The target is a carrier domain-containing protein from Cyanophyceae, or possibly one domain of it.

Target sequence: MIVKKNQNIGQQIRQFILEEFPQANERSLGENETFLGSDIVDSLGIVKLMTFVETEFGITVEDEDLQPENFQSIASLSEFVKTKLAQK

The binder is a nanobody of 119 residues.

Starting sequence: QLQLQESGPGLVKPSETLSLTCTVSGGSGKHWALLWGWIRQPPGKGLEWIGHIDVLGLTYYEPSLENRVTISVDTSKNQFSLKLSSVTAADTAVYYCARLDALTDTEHRGQGTLVTVSS

Backbone model:
């Protein structure tokens, strides 16, 4: 399936992280590098990430989606967003 | 109405584990934006943050307490708990459980419970 922003989802997430969390910019955060439980993204940062993906991609984060594997890296969050968009 | 109520023993012997439970009822807000935490106030001192746990189960602890503290959640009972191991007299304080809504920057705190560490 081709979604209008599909190939840009990871780049949009990366750009948001680099703008919102200065430590990520200094460390050149990798696509599969986990940012959960790190100095890069704290507990308030997780809330900011969830807000960003809801507003930017028009998806809803449901209670059953609240598992660490969905939110731990740029790659996993990108896959989560793609999955939610496919369900719309 | 959101209500938070601390429960647990008020007297703990040195070297033992302090264990408290917070029972949560009522309230609203986006579930994923809620942080659940513990704060204490030693006699004659200000409030000290102990730590919190988010909806993903990630914990964040005050660095000086990190090796002795565990915060956990039991969603089936609407409860979260604090365990603080190897206590000393310095751990005597009024302990509060709290909910932070990170979208509104709003904190709700329980009434507090005094825990005394004494022989």
């Amino acid at each position: 399936m081709i979604v209008k922003k599909n190939q840009n989802i990871g780049q949009q997430i990366r750009q948001f992280i680099l703008e919102e969390f200065p430590q990520a910019n200094e460390r050149s955060l990798g696509e599969n590098e986990t940012f959960l439980g790190s100095d890069i993204v704290d507990s308030l940062g997780i809330v900011k990430l969830m807000t960003f993906v809801e507003t930017e991609f028009g998806i809803t984060v449901e209670d059953e989606d609240l598992q660490p594997e969905n939110f731990q890296s740029i790659a996993s969050l990108s896959e989560f967003v793609k999955t939610k968009l496919a369900q719309k | 109405q959101l209500q938070l109520q601390e429960s647990g023993p008020g007297l703990v012997k040195p070297s033992e584990t302090l264990s408290l439970t917070c029972t949560v009822s009522g309230g609203s807000g986006k579930h994923w934006a809620l942080l659940w935490g513990w704060i204490r106030q030693p006699p004659g001192k200000g409030l000290e943050w102990i730590g919190h746990i988010d909806v993903l189960g990630l914990t964040y602890y005050e660095p000086s307490l990190e090796n002795r503290v565990t915060i956990s959640v039991d969603t089936s009972k609407n409860q979260f708990s604090l365990k603080l191991s190897s206590v000393t007299a310095a751990d005597t304080a009024v302990y509060y459980c709290a909910r932070l809504d990170a979208l509104t920057d709003t904190e709700h705190r329980g009434q507090g419970t005094l825990v005394t560490v004494s022989s």

Numbering runs sequentially along each chain, without an antibody scheme. The target's site spans helices and loops, where hydrophobic L36, L44, I46, V47, M50, V61, L66, P68 and F71 lie among polar S43, T51 and Q67 and acidic D42, E54 and D63. Every structure and binding outcome here is computed, not measured. Each variant is compared with its parent, the best design so far.

The L35T, L100Y, L103I variant of the binder is predicted to keep about the same affinity. In CDR1, T35 only grazes target S43, and in CDR3, I103 only grazes target V47, where the leucines sit more closely. Position 100 has no steady target contact in either form. These lighter contacts appear tolerable, but the starting design remains the parent.

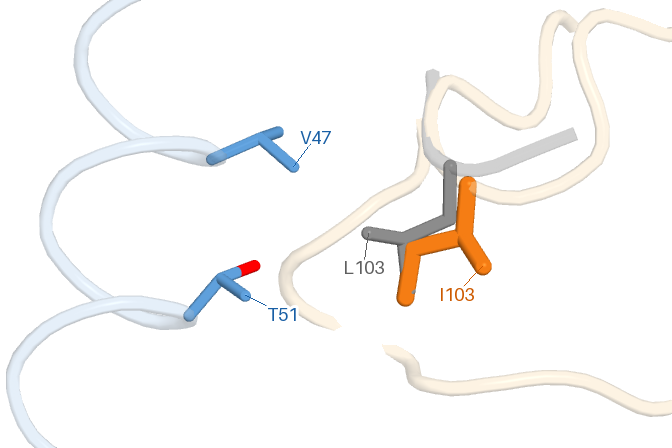
L103I is shown near target V47 and T51, with the old side chain gray, the new one orange and target residues blue. Each close-up shows one of several predicted models, with close polar atoms joined by dashes; some don't hold up in repeat predictions, and the text doesn't count them.

If the binder receives H31R, W32N and L100I, it is expected to bind more strongly. In CDR1, R31 turns a hydrogen bond with target D63 into a salt bridge. N32 covers less surface than tryptophan, but retains target M50 and L66 and hydrogen-bonds to the backbone of V61, while I100 just reaches L44. The new polar contacts may outweigh the lost packing. This variant becomes the parent.

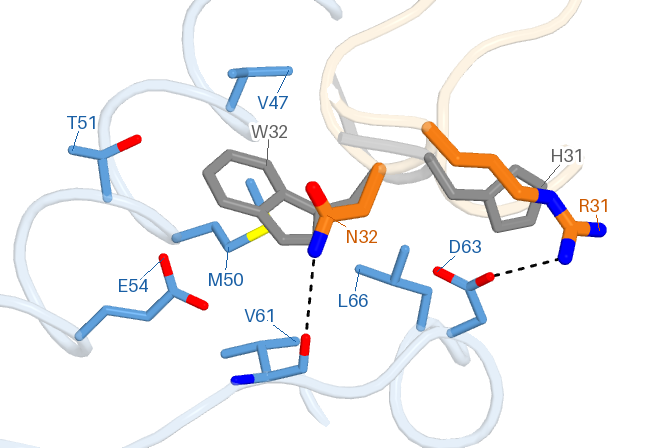
W32N and H31R are shown with target residues including M50, V61, D63 and L66.

With L56V and L103V, the predicted hold on the target is far looser. In CDR2, V56 still meets the hydrophobic patch of target L36, I46, L66 and F71, but V103 hardly reaches V47, and binder N32 loses its bond to the target backbone. Shorter side chains may fill these spaces less well. The parent is kept.

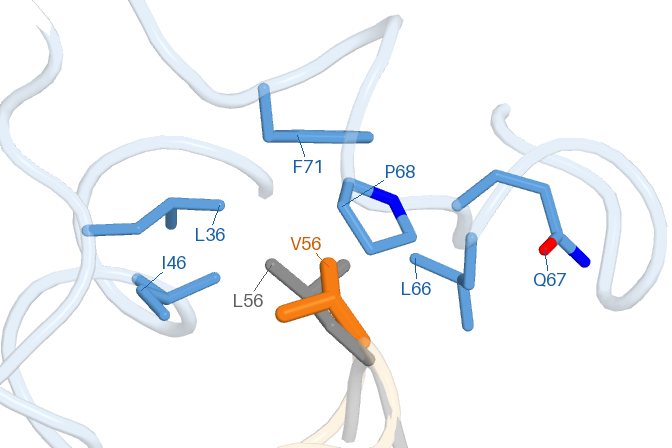
L56V is shown among target L36, I46, L66, Q67, P68 and F71.

Carrying L35H, L58H and L103E, the binder forms a modelled interaction far weaker than the parent's. The parent's L35 rests against target S43 and L44, its CDR2 residue L58 against L36 and P68, and its L103 against V47. The variant cannot be placed reliably, so its contacts are unknown. Polar side chains plausibly suit these mostly nonpolar surfaces poorly.

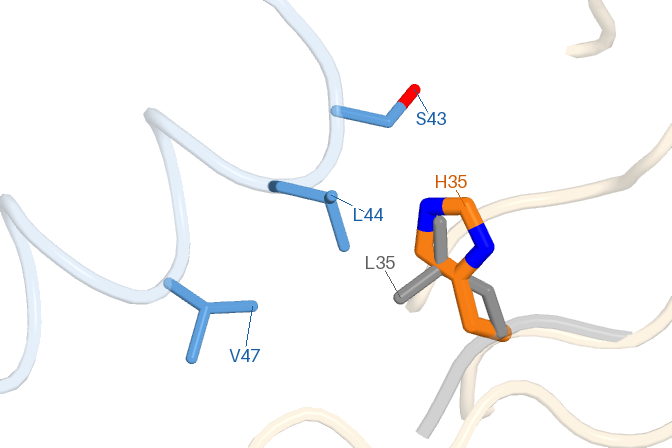
L35H is laid onto the parent's pose beside target S43, L44 and V47.

The N32R, L56V, L103H variant loses much of its predicted affinity. R32 forms a salt bridge with target E54, but binder K30 loses its own, so one ion pair merely replaces another. V56 lets go of target L36 and I46, and H103 leaves V47 for a faint contact with T51. The reduced hydrophobic packing is a likely cost.

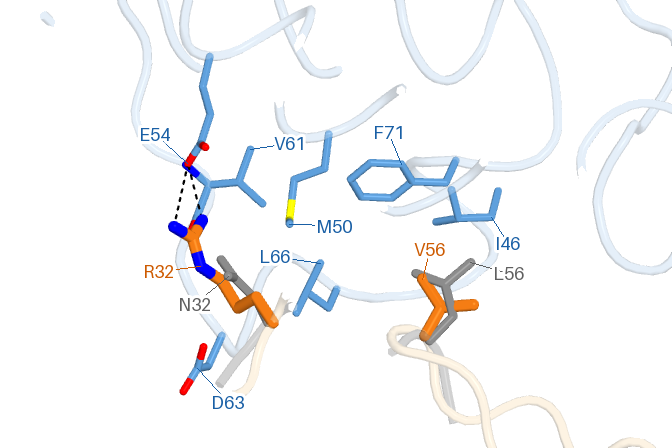
L56V and N32R are shown with target residues including I46, M50, E54 and F71.

Given L35F and I100V, the binder is expected to bind far less strongly. F35 loses leucine's contacts with target S43 and L44, and V100 has no steady partner. The whole pose shifts, breaking the links from binder K30 to target E54 and from binder N32 to the target backbone. An aromatic ring may be too bulky at position 35.

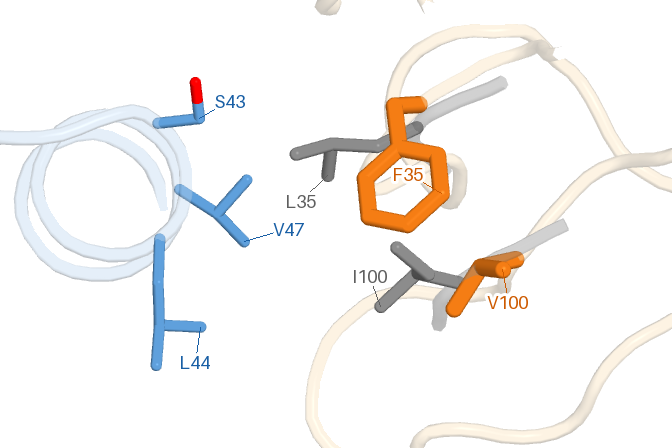
L35F and I100V are shown near target S43, L44 and V47.

The replacements N32G, D54Y and A102I make the computed hold far looser. G32 gives up asparagine's hydrogen bond and only skims target M50 and L66. In CDR2, Y54 spreads from target S43 onto I46 and V47, while binder L35 and H52 lose their packing against S43, perhaps through crowding. In CDR3, I102 meets target L44 and V47 as alanine does.

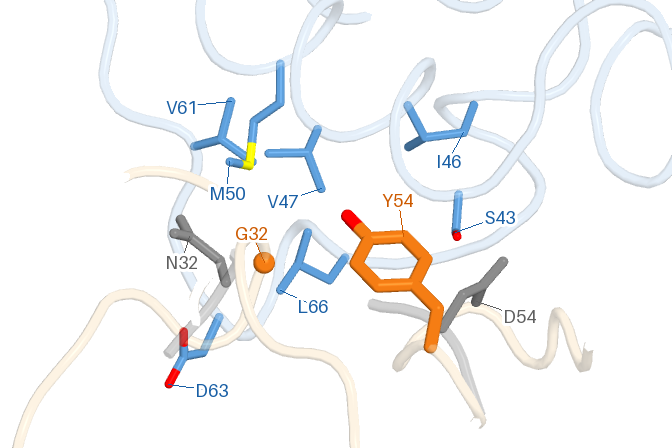
N32G and D54Y are shown with target residues including S43, I46, V47 and M50.

With L56G and L58E, the predicted interaction is far weaker than the parent's. The two leucines together cover target L36, I46, L66, P68 and F71. No dependable placement emerges for the variant, but removing one side chain and putting a charge beside this hydrophobic patch would both be expected to hurt.

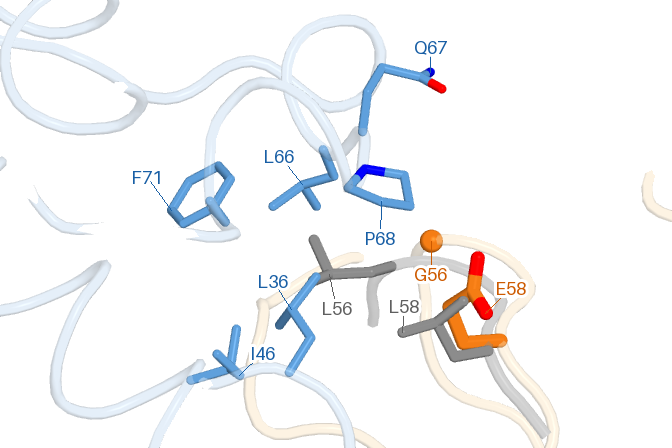
L56G and L58E are laid onto the parent's pose near target L36, I46, L66, Q67, P68 and F71.

The H52T, V55Y, L56M variant suffers a large loss of predicted affinity. In the parent's CDR2, H52 hydrogen-bonds to target S43, V55 lies against V47, and L56 occupies the hydrophobic patch. The variant's position on the target is too uncertain for contacts to explain the loss, and the parent stands.

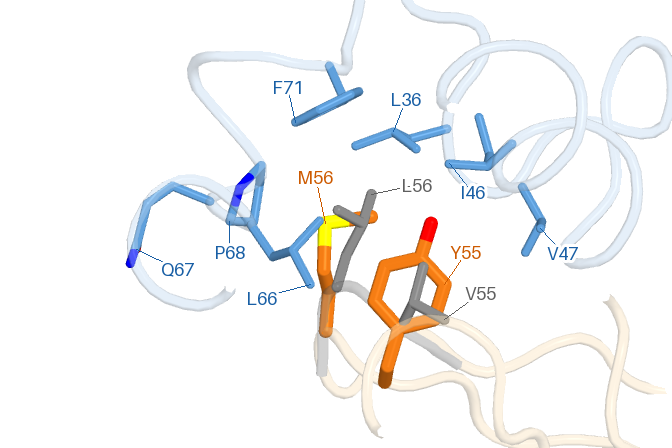
L56M and V55Y are shown with target residues including I46, V47, L66 and F71.

If the binder takes N32W and D54N, it is predicted to bind more strongly. Tryptophan returns to position 32, trading the backbone hydrogen bond for broad contact with target V47, M50, T51, E54, V61 and L66. Binder N54 hydrogen-bonds to target S43, which aspartate simply rests against, and losing a negative charge may also help at an acidic site. Both replacements join R31 and I100 in the new parent.

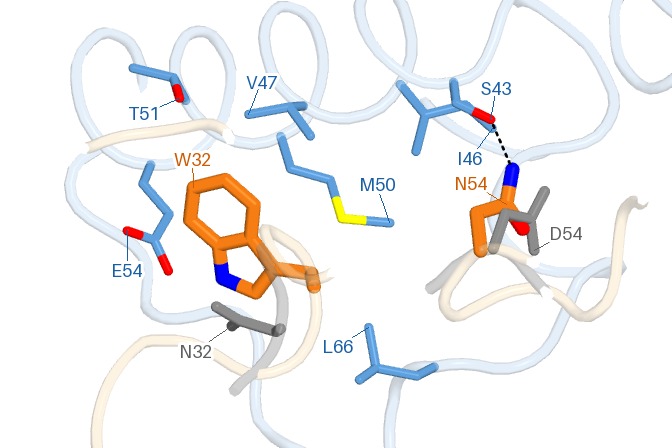
N32W and D54N are shown with target residues including S43, V47, M50 and E54.

After L35Q and Y60F, the modelled hold is looser. Q35 hydrogen-bonds to target S43 instead of leaning on it, but binder N54 loses its bond to that serine, suggesting competition for one hydroxyl. In CDR2, F60 keeps tyrosine's contact with target D42 and adds S43, while binder L56 parts from target I46. Neither replacement is kept.

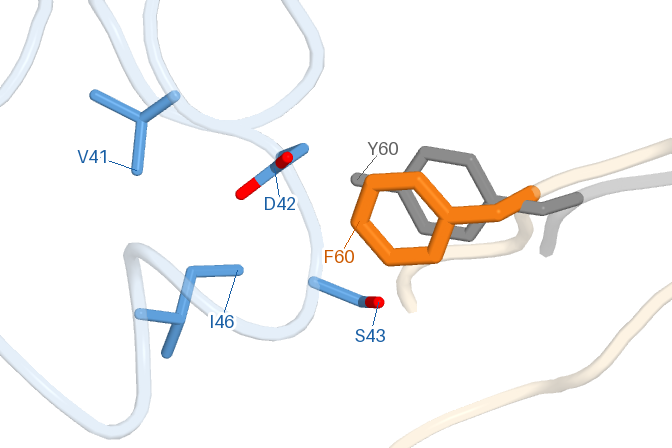
Y60F is shown beside target V41, D42, S43 and I46.

Carrying W32V and A102V, the binder has a far weaker predicted interaction than its parent. Of tryptophan's broad footprint, V32 retains only target M50, and V102 moves from target V47 to L44. Binder H52 and N54 both lose their hydrogen bonds to S43. Unlike asparagine, valine at position 32 offers no side-chain hydrogen bond in exchange for the lost surface, which may contribute.

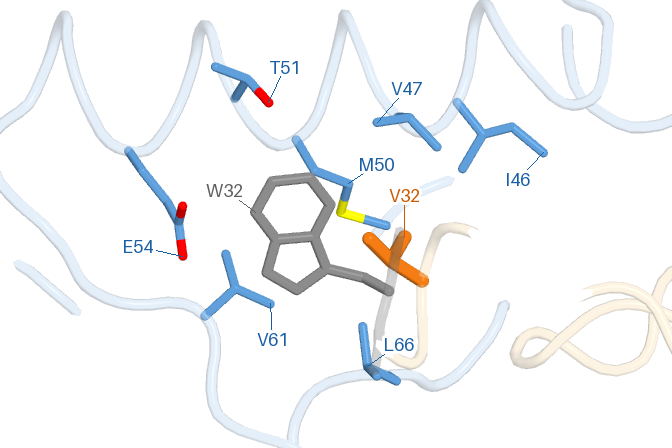
W32V is shown with target residues including V47, M50, T51, E54 and L66.

The V55A, I100L variant gains predicted affinity. A55 only brushes target L66, which valine contacts more fully, and neither residue at position 100 steadily touches the target. Binder W32 gains a hydrogen bond to target E54. A small adjustment of the loops could be responsible, though neither replacement can be credited alone. This variant becomes the parent.

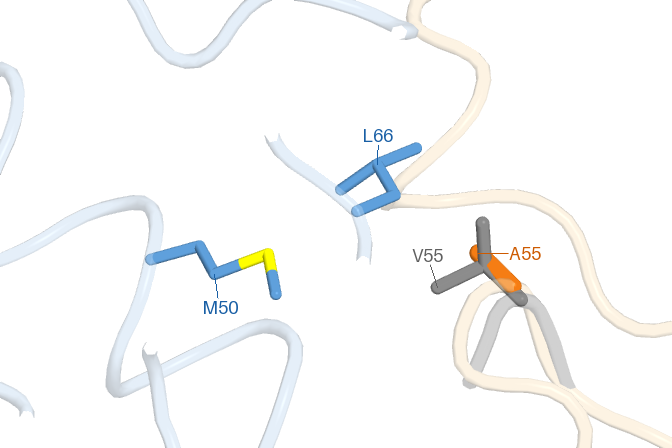
V55A is shown near target M50 and L66.

If Y60S and A102I are introduced, the binder is expected to bind far less strongly. Y60 lightly borders target G37, V41, D42, S43 and I46, whereas serine reaches only S43. I102 adds target L44 to alanine's contact with V47, but binder L35 and H52 lose packing against S43, and W32 loses its bond to E54. The local gain seems to come at the expense of the wider fit.

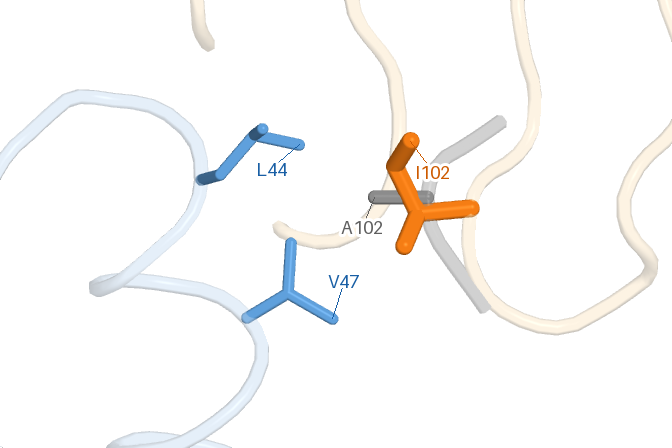
A102I is shown beside target L44 and V47.

With N54T and L103G, the predicted hold is far looser. T54 scarcely meets target S43 and lacks asparagine's hydrogen bond, while G103 leaves target V47 almost untouched. Binder W32 also loses its bond to target E54, and binder L56 its contact with I46. Both new residues may simply lack the necessary reach.

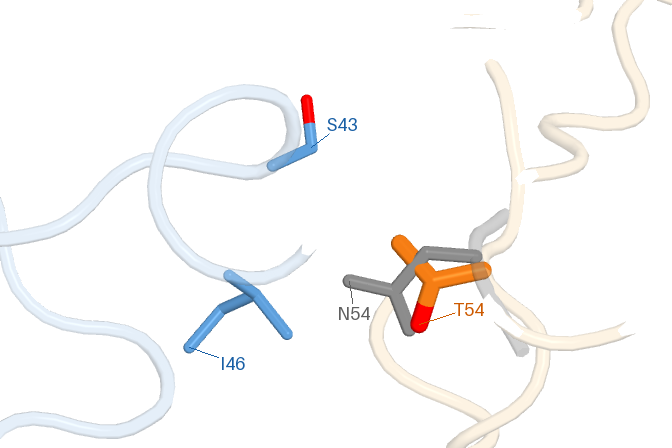
N54T is shown near target S43 and I46.

Bearing H52N and Y60Q, the binder forms a computed interaction far weaker than the parent's. N52 preserves the hydrogen bond to target S43 without histidine's packing, and Q60 retains only light contact with D42 and S43. The hydrogen bonds of binder W32 and N54 move to the target backbone, and binder L56 leaves target L36. The two rings may help set the binder's position.

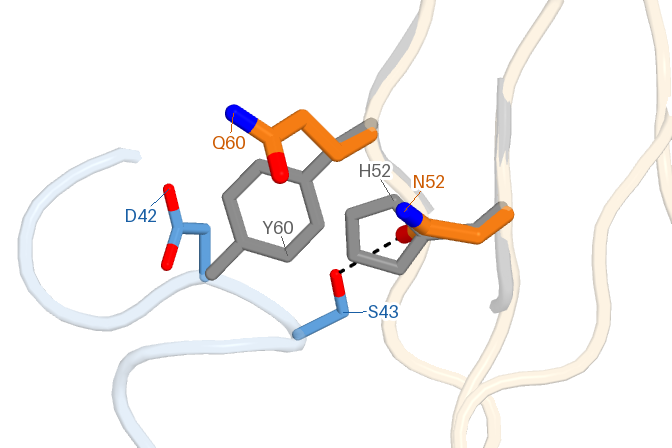
Y60Q and H52N are shown near target D42 and S43, with the parent laid onto the variant's pose.

The H52T, A55F variant is predicted to lose much of its affinity. F55 reaches target I46, L66 and F71, well beyond alanine, but binder L56 loses target M50. T52 bonds to target S43 without histidine's packing, binder N54 switches to that serine's backbone, and binder W32 loses its bond to E54. The added hydrophobic contact apparently cannot offset these changes.

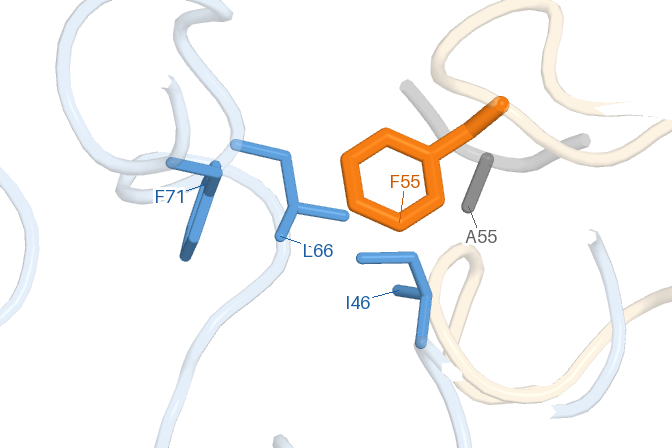
A55F is shown among target I46, L66 and F71.

If the binder carries K30R, W32M and A102L, it is expected to bind about as strongly as the parent. In CDR1, R30 keeps the salt bridge to target E54 and adds a hydrogen bond to the backbone of V61. M32 covers only target M50, V61 and L66, while L102 extends from V47 to S43 and L44. Gains and losses may balance, and the parent is retained.

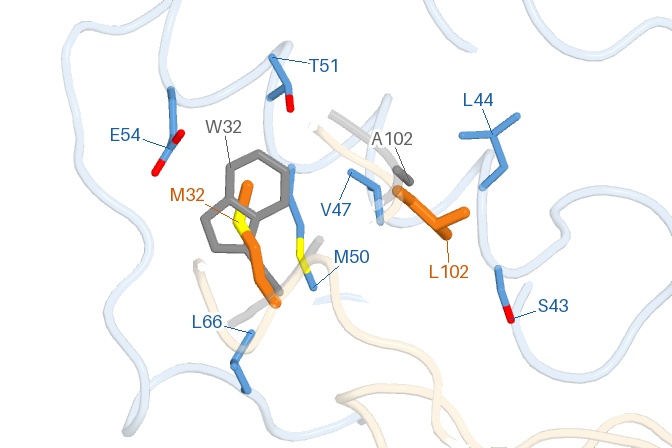
W32M and A102L are shown with target residues including L44, V47, M50 and L66.

The best design overall is therefore the parent produced by V55A and I100L. It differs from the start by H31R, D54N and V55A, since positions 32 and 100 have returned to their original residues. Its interface is modelled with confidence, and its predicted binding is far better than that of the start.

Final sequence: QLQLQESGPGLVKPSETLSLTCTVSGGSGKRWALLWGWIRQPPGKGLEWIGHINALGLTYYEPSLENRVTISVDTSKNQFSLKLSSVTAADTAVYYCARLDALTDTEHRGQGTLVTVSS

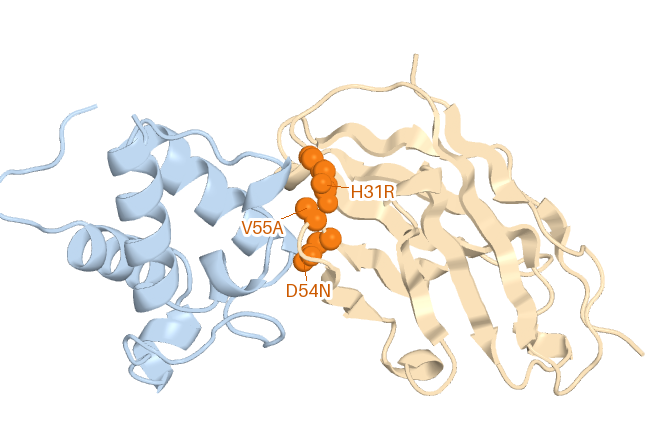
The final complex is shown with the target pale blue, the binder pale orange and the side chains that differ from the start as orange spheres.

Because the replacements come in groups, preferences at single positions are inferences. The predictions favor a hydrophobic center built on binder W32 and L56. The tryptophan spans target V47, M50 and L66, and the leucine fills the patch around L36, I46 and F71. Binder L58 extends this surface over target L36, and binder A102 and L103 cover V47. Around it, the predictions favor positive side chains at binder positions 30 and 31, facing target E54 and D63, and the hydrogen-bonding pair H52 and N54 at target S43. They also favor a small residue at binder position 55, with L35 and Y60 retained.

Some combinations accommodate asparagine or methionine at binder position 32, threonine at 35, leucine at 102 or isoleucine at 103, and position 100 makes little direct contact. The predictions disfavor variants that shorten L56, put polar or charged residues at 58 or 103, place rings at 35, 54 or 55, use β-branched residues at 102, or replace H52 or Y60. They favor added contact only where the existing packing and the hydrogen bonds to target S43 are largely preserved.